# Varying a minibinder against a Sphingomonas RelE/ParE toxin

How does a binder cover a surface where nonpolar side chains lie beside arginines and a lysine? Burying hydrocarbon is generally favorable, but burying charge without a partner is costly. This site on a Sphingomonas RelE/ParE family toxin, from a type II toxin-antitoxin system, poses that problem for an 86-residue helical minibinder.

Target sequence: MKRVRYSDEALARIEEIHAWLVEQAGSNTADRVVAALTERCDSLATFPHRGTPRPESRPYLRTIPYKRRYVIGYRVDDGQVTILGILGAGQDLDVLTDD

Starting binder: PSEEEVIEEILEEIKGESLEEKIVDVFLDMLETMSKIGMPEKDQKKVFKRPRIIWNMPDDETILEELLKLNAKLRLILRKVEAANQ

Predicted structure:
Amino acid sequence: MKRVRYSDEALARIEEIHAWLVEQAGSNTADRVVAALTERCDSLATFPHRGTPRPESRPYLRTIPYKRRYVIGYRVDDGQVTILGILGAGQDLDVLTDD
Amino acid sequence: PSEEEVIEEILEEIKGESLEEKIVDVFLDMLETMSKIGMPEKDQKKVFKRPRIIWNMPDDETILEELLKLNAKLRLILRKVEAANQ
Repeated sequence: MKRVRYSDEALARIEEIHAWLVEQAGSNTADRVVAALTERCDSLATFPHRGTPRPESRPYLRTIPYKRRYVIGYRVDDGQVTILGILGAGQDLDVLTDD
Repeated sequence: PSEEEVIEEILEEIKGESLEEKIVDVFLDMLETMSKIGMPEKDQKKVFKRPRIIWNMPDDETILEELLKLNAKLRLILRKVEAANQ
């Protein structure tokens, strides 16, 4: 079982998602959605290599989809998984490069 | 397809998920559907008035039921939009 941690970009993106949801649908909605999203990210502590390798973007990058709306970008190292970012469906994976 | 048929399609897609996961999934599908429709922001705000009421309902099964109805209506709109663009 690996430790899951979040990059600064991933944390910033989660904050953006939460704030947008608060504005659109209220804090109860925002809290429940973000809790579900982070639970999905944390699940990568087990079987972290199950995500799709994306060597065309970066050699270390893997992605796993969430609910057809989000794509979680992450990497697997010795002892840990790092969540690199969270993208909307159809966003370019290259957004993750500059972190 | 009827609204009820679309609801059954959605239910099959989320089969096996917990009640909490189903609620979040259906809400997120609604967001994606509105994006694909190309719905103007002020019309999206009108749609969001309904979810704000739904999320305050006293039990999660009622919440899911009402979100399914809303999402099915949006999916039917999307299908009409996609058909018109082809």

All structures here are predicted, and every binding outcome is computed from them rather than measured. Each round makes substitutions in the reference, the best binder so far.

## Round 1: Phe48 to Leu, Asp60 to Leu

Binder Phe48 rests against target Trp20, Gln24 and Ala25, while Asp60 pairs with target Arg32. With both leucines installed, the design is predicted to be an inferior binder, and the reference stays. No reliable pose emerges; losing either the ring or the salt bridge could be responsible.

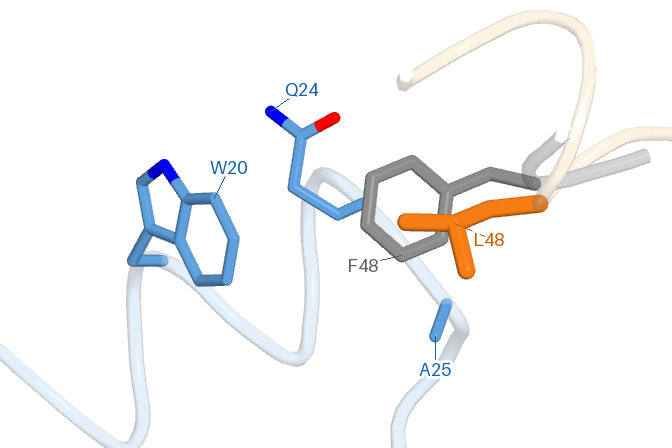
Phe48 to Leu overlaid on the earlier pose, with the old side chain gray, the new one orange, and target Trp20, Gln24 and Ala25 blue. Dashes in these pictures mark polar contacts in a single prediction; some don't hold up in repeat predictions, and the text doesn't count them.

## Round 2: Glu32 to Asp, Trp55 to His

Binder Glu32 forms a salt bridge with target Arg69. Trp55 lies against target Thr29 and Arg32, hydrogen bonding to the threonine. The substitutions weaken predicted binding and are dropped. The pose is uncertain, but the smaller side chains may fall short of their partners.

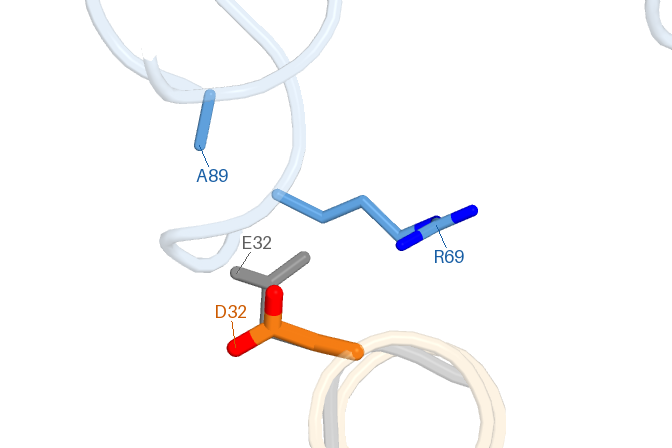
Glu32 to Asp overlaid on the earlier pose, with target Arg69 and Ala89.

## Round 3: Ser35 to Glu, Trp55 to Met

Binder Ser35 has no consistent contact, whereas Trp55 touches target Thr29 and Arg32. The computed call is improved binding, making this the reference.

Glu35 forms a salt bridge with target Arg69. Met55 keeps contact with target Thr29 and makes a backbone hydrogen bond to target Asn28. Either the added charge pair or the more flexible side chain may help.

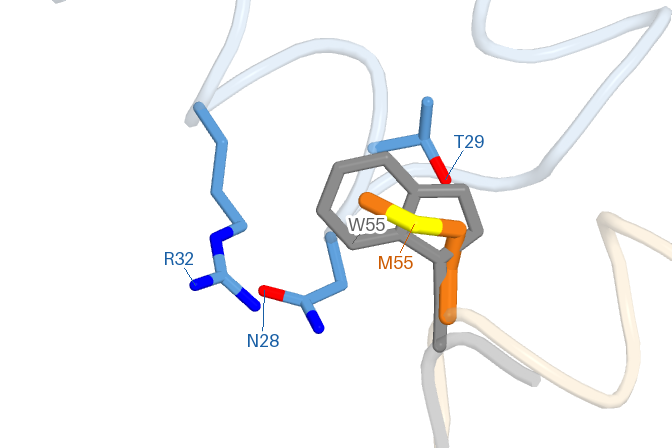
Trp55 to Met, with target Asn28, Thr29 and Arg32.

## Round 4: Val24 to Leu, Asp25 to Trp

Binder Val24 touches target Val33 and Ala36, and Asp25 pairs with target Lys67. The variant shows roughly unchanged binding in the model, so the reference stands.

Leu24 shifts to target Arg32, and Trp25 lies along target Lys67 and Arg68. That lysine loses its salt bridges to binder Asp25 and Glu17, so new packing may simply offset lost charge pairing.

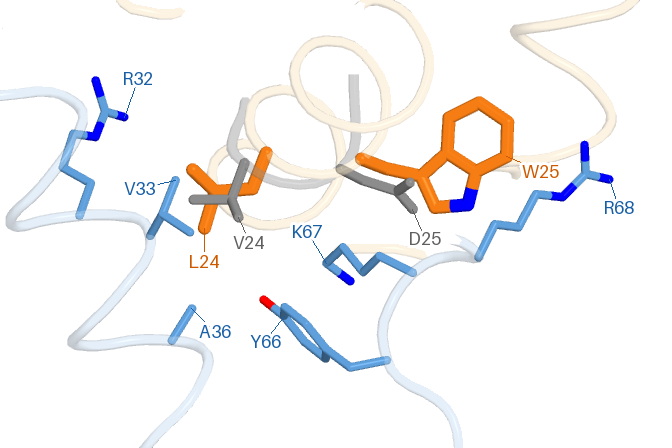
Val24 to Leu and Asp25 to Trp, with target Arg32, Val33, Ala36, Lys67 and Arg68.

## Round 5: Val24 to Leu, Asp29 to Asn

Binder Val24 sits on target Val33 and Ala36, while Asp29 pairs with target Arg68. Compared with the reference, these substitutions are predicted to reduce affinity greatly, and neither is kept. There is no dependable pose. Since Leu24 is tolerated in round 4, suspicion falls on the lost charge, although Trp25 could be masking a cost there.

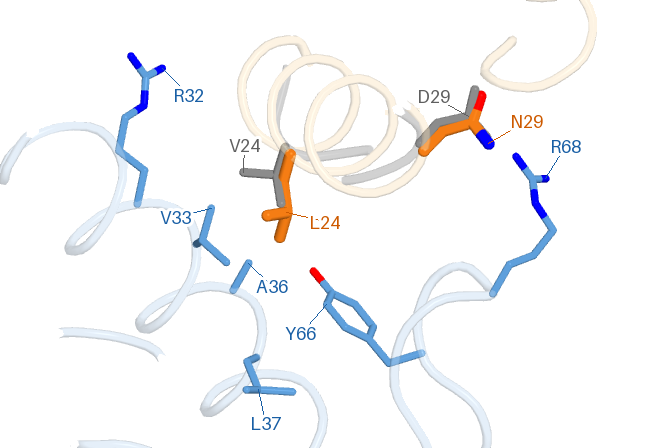
Val24 to Leu and Asp29 to Asn overlaid on the earlier pose, with target Val33, Ala36 and Arg68.

## Round 6: Leu31 to Pro, Glu32 to Ser

Binder Leu31 contacts target Trp20 and Arg69, and Glu32 pairs with that arginine. I'd call this variant a heavy loser for predicted binding, and it is set aside. Its placement is unresolved. Proline probably disrupts the binder's second helix, while serine cannot maintain a salt bridge.

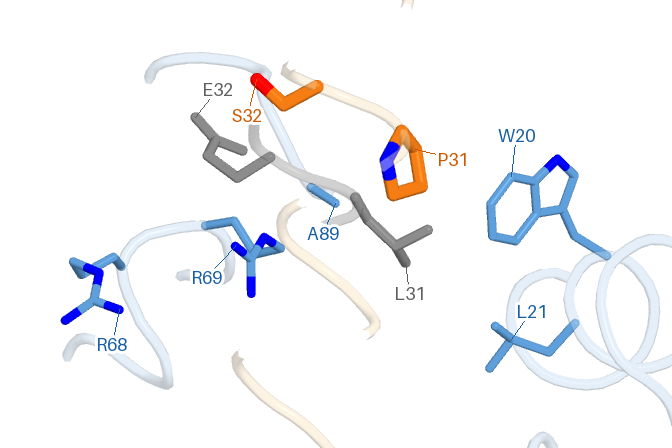
Leu31 to Pro and Glu32 to Ser, with target Trp20, Leu21, Arg68 and Arg69.

## Round 7: Leu28 to Tyr, Lys36 to Phe

Binder Leu28 nestles among target Val33, Tyr66, Lys67, Arg69 and Tyr70; Lys36 has no stable partner. With both substitutions installed, the design is expected to be a superior binder and becomes the reference.

Tyr28 keeps the same neighbors, perhaps filling the space more fully, while Phe36 makes no lasting contact. Binder Glu20 gains packing against target Arg32, and Glu32 gains a salt bridge with target Arg68. Binder Glu17, Val24 and Leu31 lose target Lys67, Val33 and Trp20, respectively.

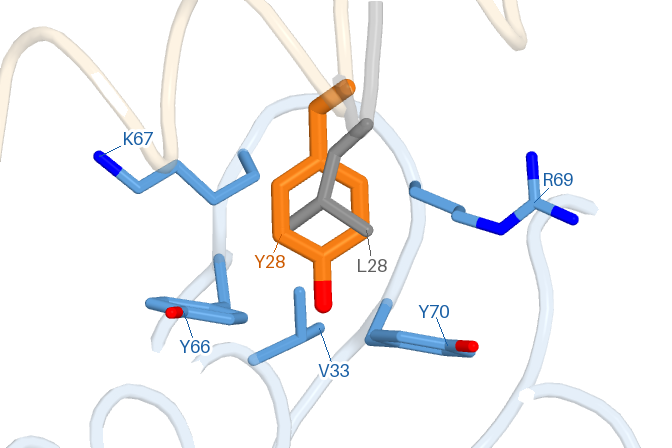
Leu28 to Tyr, with target Val33, Tyr66, Lys67, Arg69 and Tyr70.

## Round 8: Tyr28 to Leu

This substitution removes the binder's ring from that same target cluster while retaining Phe36. It sharply weakens modelled binding, so Tyr28 stays. No convincing pose remains. Phe36 evidently cannot sustain the previous gain alone, suggesting that tyrosine helps anchor this version of the binder.

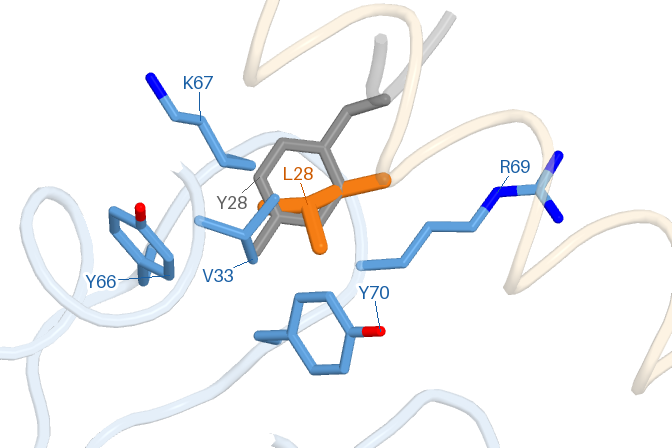
Tyr28 to Leu, with target Val33, Tyr66, Lys67, Arg69 and Tyr70.

## Round 9: Ile54 to Tyr, Asn56 to Asp

Binder Ile54 makes no regular target contact, while Asn56 hydrogen bonds to target Asn28. The prediction is much weaker binding, and the reference holds. The complex cannot be modelled confidently. Aspartate lacks asparagine's side-chain hydrogen bond donor, and tyrosine might disturb the third helix, but their effects cannot be separated.

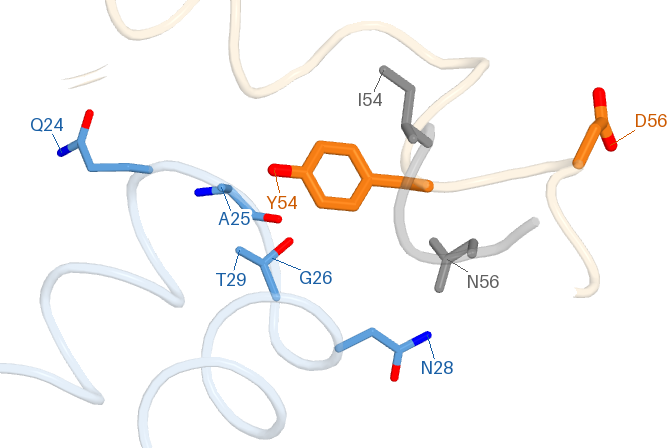
Ile54 to Tyr and Asn56 to Asp overlaid on the earlier pose, with target Gly26, Asn28 and Thr29.

## Round 10: Asp29 to Thr, Phe48 to Tyr

Binder Asp29 now only grazes target Arg68, and Phe48 meets target Trp20 and Gln24. The variant shows far poorer predicted binding and is discarded. With no trustworthy pose, explanations are tentative: the ring's new hydroxyl may be costly to bury, or the lost negative charge may matter even without close contact.

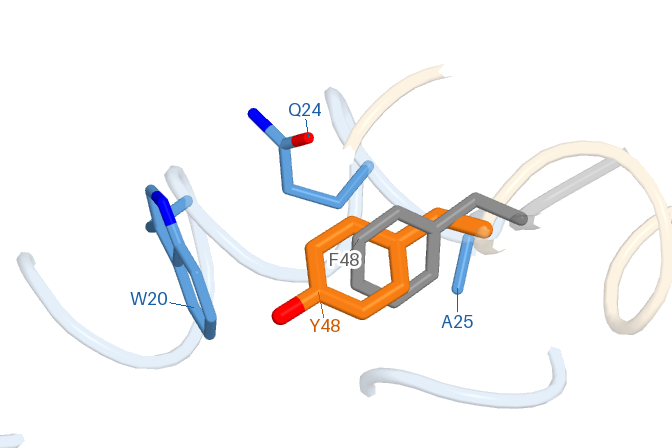
Phe48 to Tyr, with target Trp20, Gln24 and Ala25.

## Round 11: Pro51 to Val

Binder Pro51 lightly brushes target Ala25 and Thr29. Valine is predicted to enhance affinity over the reference and is carried forward.

Val51 touches those residues just as lightly, while binder Val24 gains contact with target Arg32. Local contacts do not explain the gain; replacing proline may steady the third helix by restoring a backbone hydrogen bond donor.

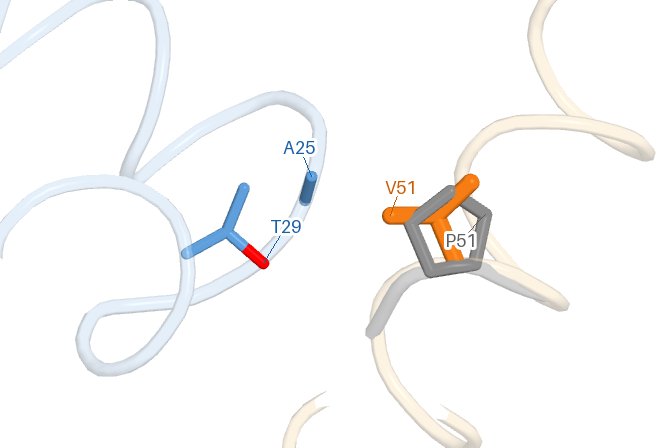
Pro51 to Val, with target Ala25 and Thr29.

## Round 12: Tyr28 to Leu

Binder Tyr28 still contacts target Val33, Tyr66, Lys67, Arg69 and Tyr70. I'd call leucine about neutral for predicted binding this time, and the reference keeps tyrosine.

Leu28 retains target Val33, Lys67 and Tyr70. Binder Glu17, Val24 and Phe27 regain target Lys67, Val33 and Ala25, respectively, while binder Ile23 and Arg52 lose target Arg32 and Glu23. Only Val51 distinguishes this variant from round 8, so it apparently makes the interface less dependent on tyrosine.

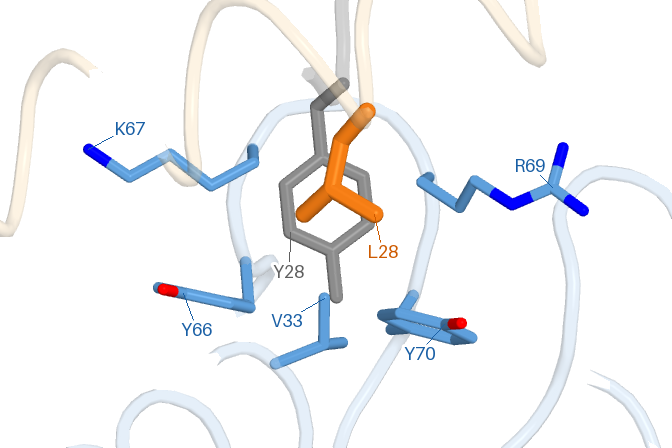
Tyr28 to Leu, with target Val33, Tyr66, Lys67, Arg69 and Tyr70.

## Round 13: Val51 to Arg, Asp60 to Tyr

Binder Val51 skims target Ala25 and Thr29, and Asp60 pairs with target Arg32. With these substitutions installed, the design is expected to be a far inferior binder and is not retained. Its pose is unsettled. Adding a positive charge while removing a negative one plausibly suits this basic site poorly.

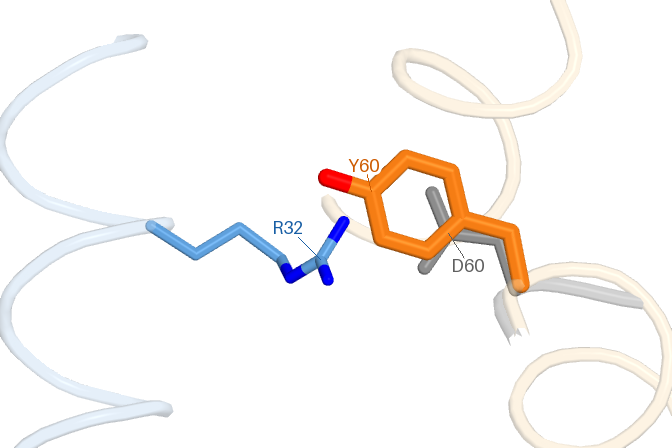
Asp60 to Tyr overlaid on the earlier pose, with target Arg32.

## Round 14: Glu20 to Trp

Binder Glu20 lies against target Arg32 and forms a salt bridge with it. The substitution weakens computed binding, so glutamate stays. The new ring contacts target Ala36 and Glu39 instead, which apparently does not repay the lost charge pair.

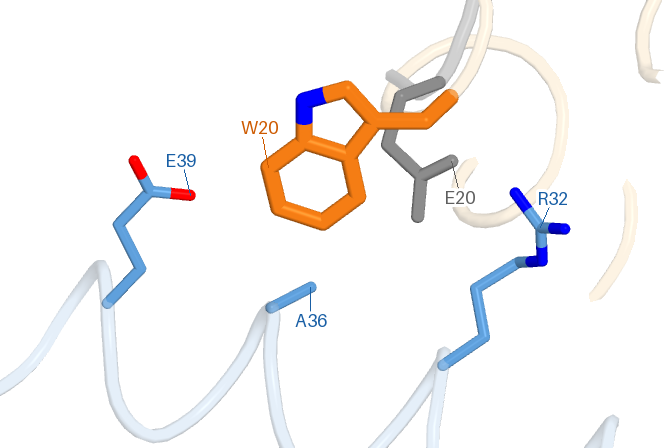
Glu20 to Trp, with target Arg32, Ala36 and Glu39.

## Round 15: Val24 to Glu, Arg52 to Phe

Binder Val24 contacts target Arg32 and Ala36. Arg52 touches target Ala25 and Gly26 and hydrogen bonds to the backbone of target Glu23. The computed call is greatly weakened binding, leaving the reference in place.

Glu24 keeps only target Ala36, and binder Ile23 also loses target Arg32. Phe52 preserves the packing but not the hydrogen bond. Although binder Phe48 and Val51 settle onto target Ala25, that lost bond or a partly buried carboxylate may cost more.

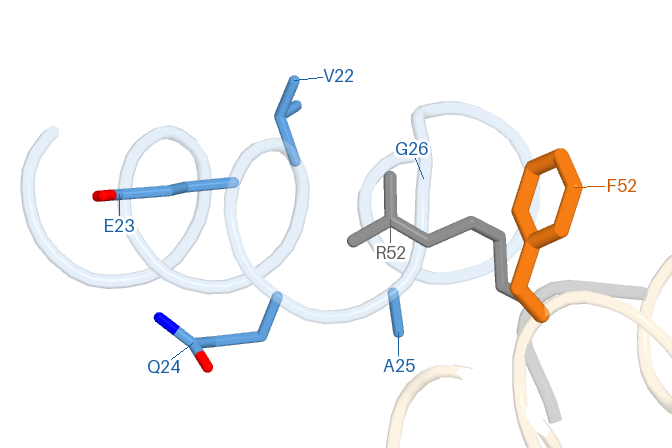
Arg52 to Phe, with target Glu23, Gln24, Ala25 and Gly26.

## Round 16: Val24 to Tyr

Binder Val24, beside target Arg32 and Ala36, now changes alone. The variant shows much poorer modelled binding and is rejected.

Tyr24 reaches the same partners, binder Ile23 loses target Arg32, and Met55 regains its backbone hydrogen bond to target Asn28. These shifts hardly explain so large a drop, though the ring may be too bulky here.

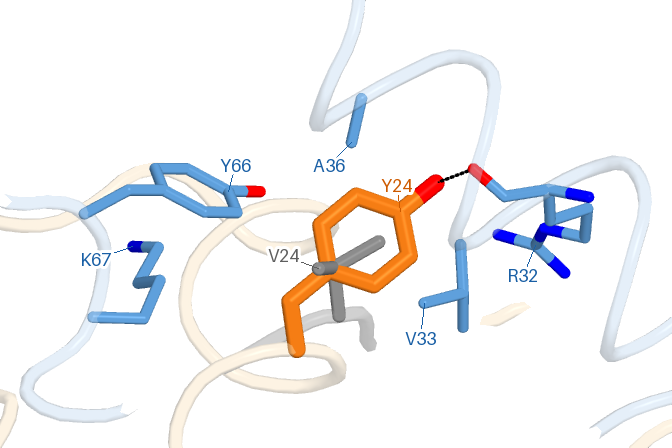
Val24 to Tyr, with target Arg32, Val33, Ala36, Tyr66 and Lys67.

## The best design and what the target wants

The round 11 design ranks highest, with far better predicted binding than the start. It carries Ser35 to Glu, Trp55 to Met, Leu28 to Tyr, Lys36 to Phe and Pro51 to Val.

Final binder: PSEEEVIEEILEEIKGESLEEKIVDVFYDMLETMEFIGMPEKDQKKVFKRVRIIMNMPDDETILEELLKLNAKLRLILRKVEAANQ

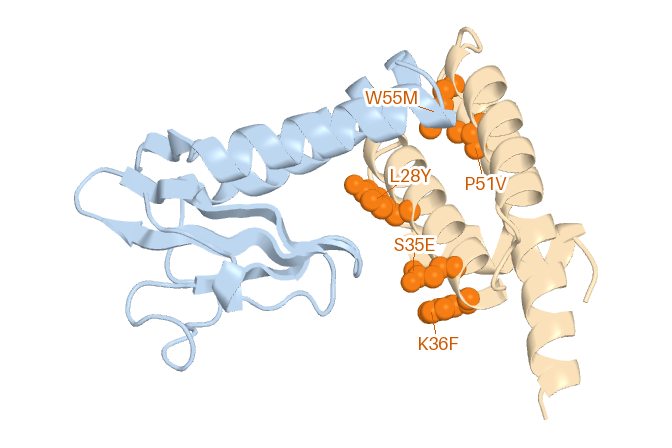
The final complex, with the target pale blue, the binder pale orange and side chains that differ from the start as orange spheres.

The predictions favor a largely nonpolar center. Binder Phe27 covers target Leu21, Thr29 and Val33; Phe48 meets target Trp20; and Leu31 and Met55 rest on target Arg69 and Thr29, respectively. Binder position 28 takes tyrosine, with leucine comparable only once Val51 is present. Position 24 appears to suit a compact hydrophobic residue, and position 51 prefers valine to proline.

Around that center, the models favor acids facing the target's positive charges: binder Glu20 and Asp60 at target Arg32, Asp25 at target Lys67, and Glu32 at target Arg68. The salt bridge from Glu35 does not persist in the final model. Binder Arg52 and Asn56 supply hydrogen bonds to the target's Glu23 backbone and Asn28.

The clearest predicted liabilities are large rings at binder positions 20 and 24. Paired substitutions also argue, less directly, against removing Asp29 or Asp60, altering Phe48, or placing proline in the second helix.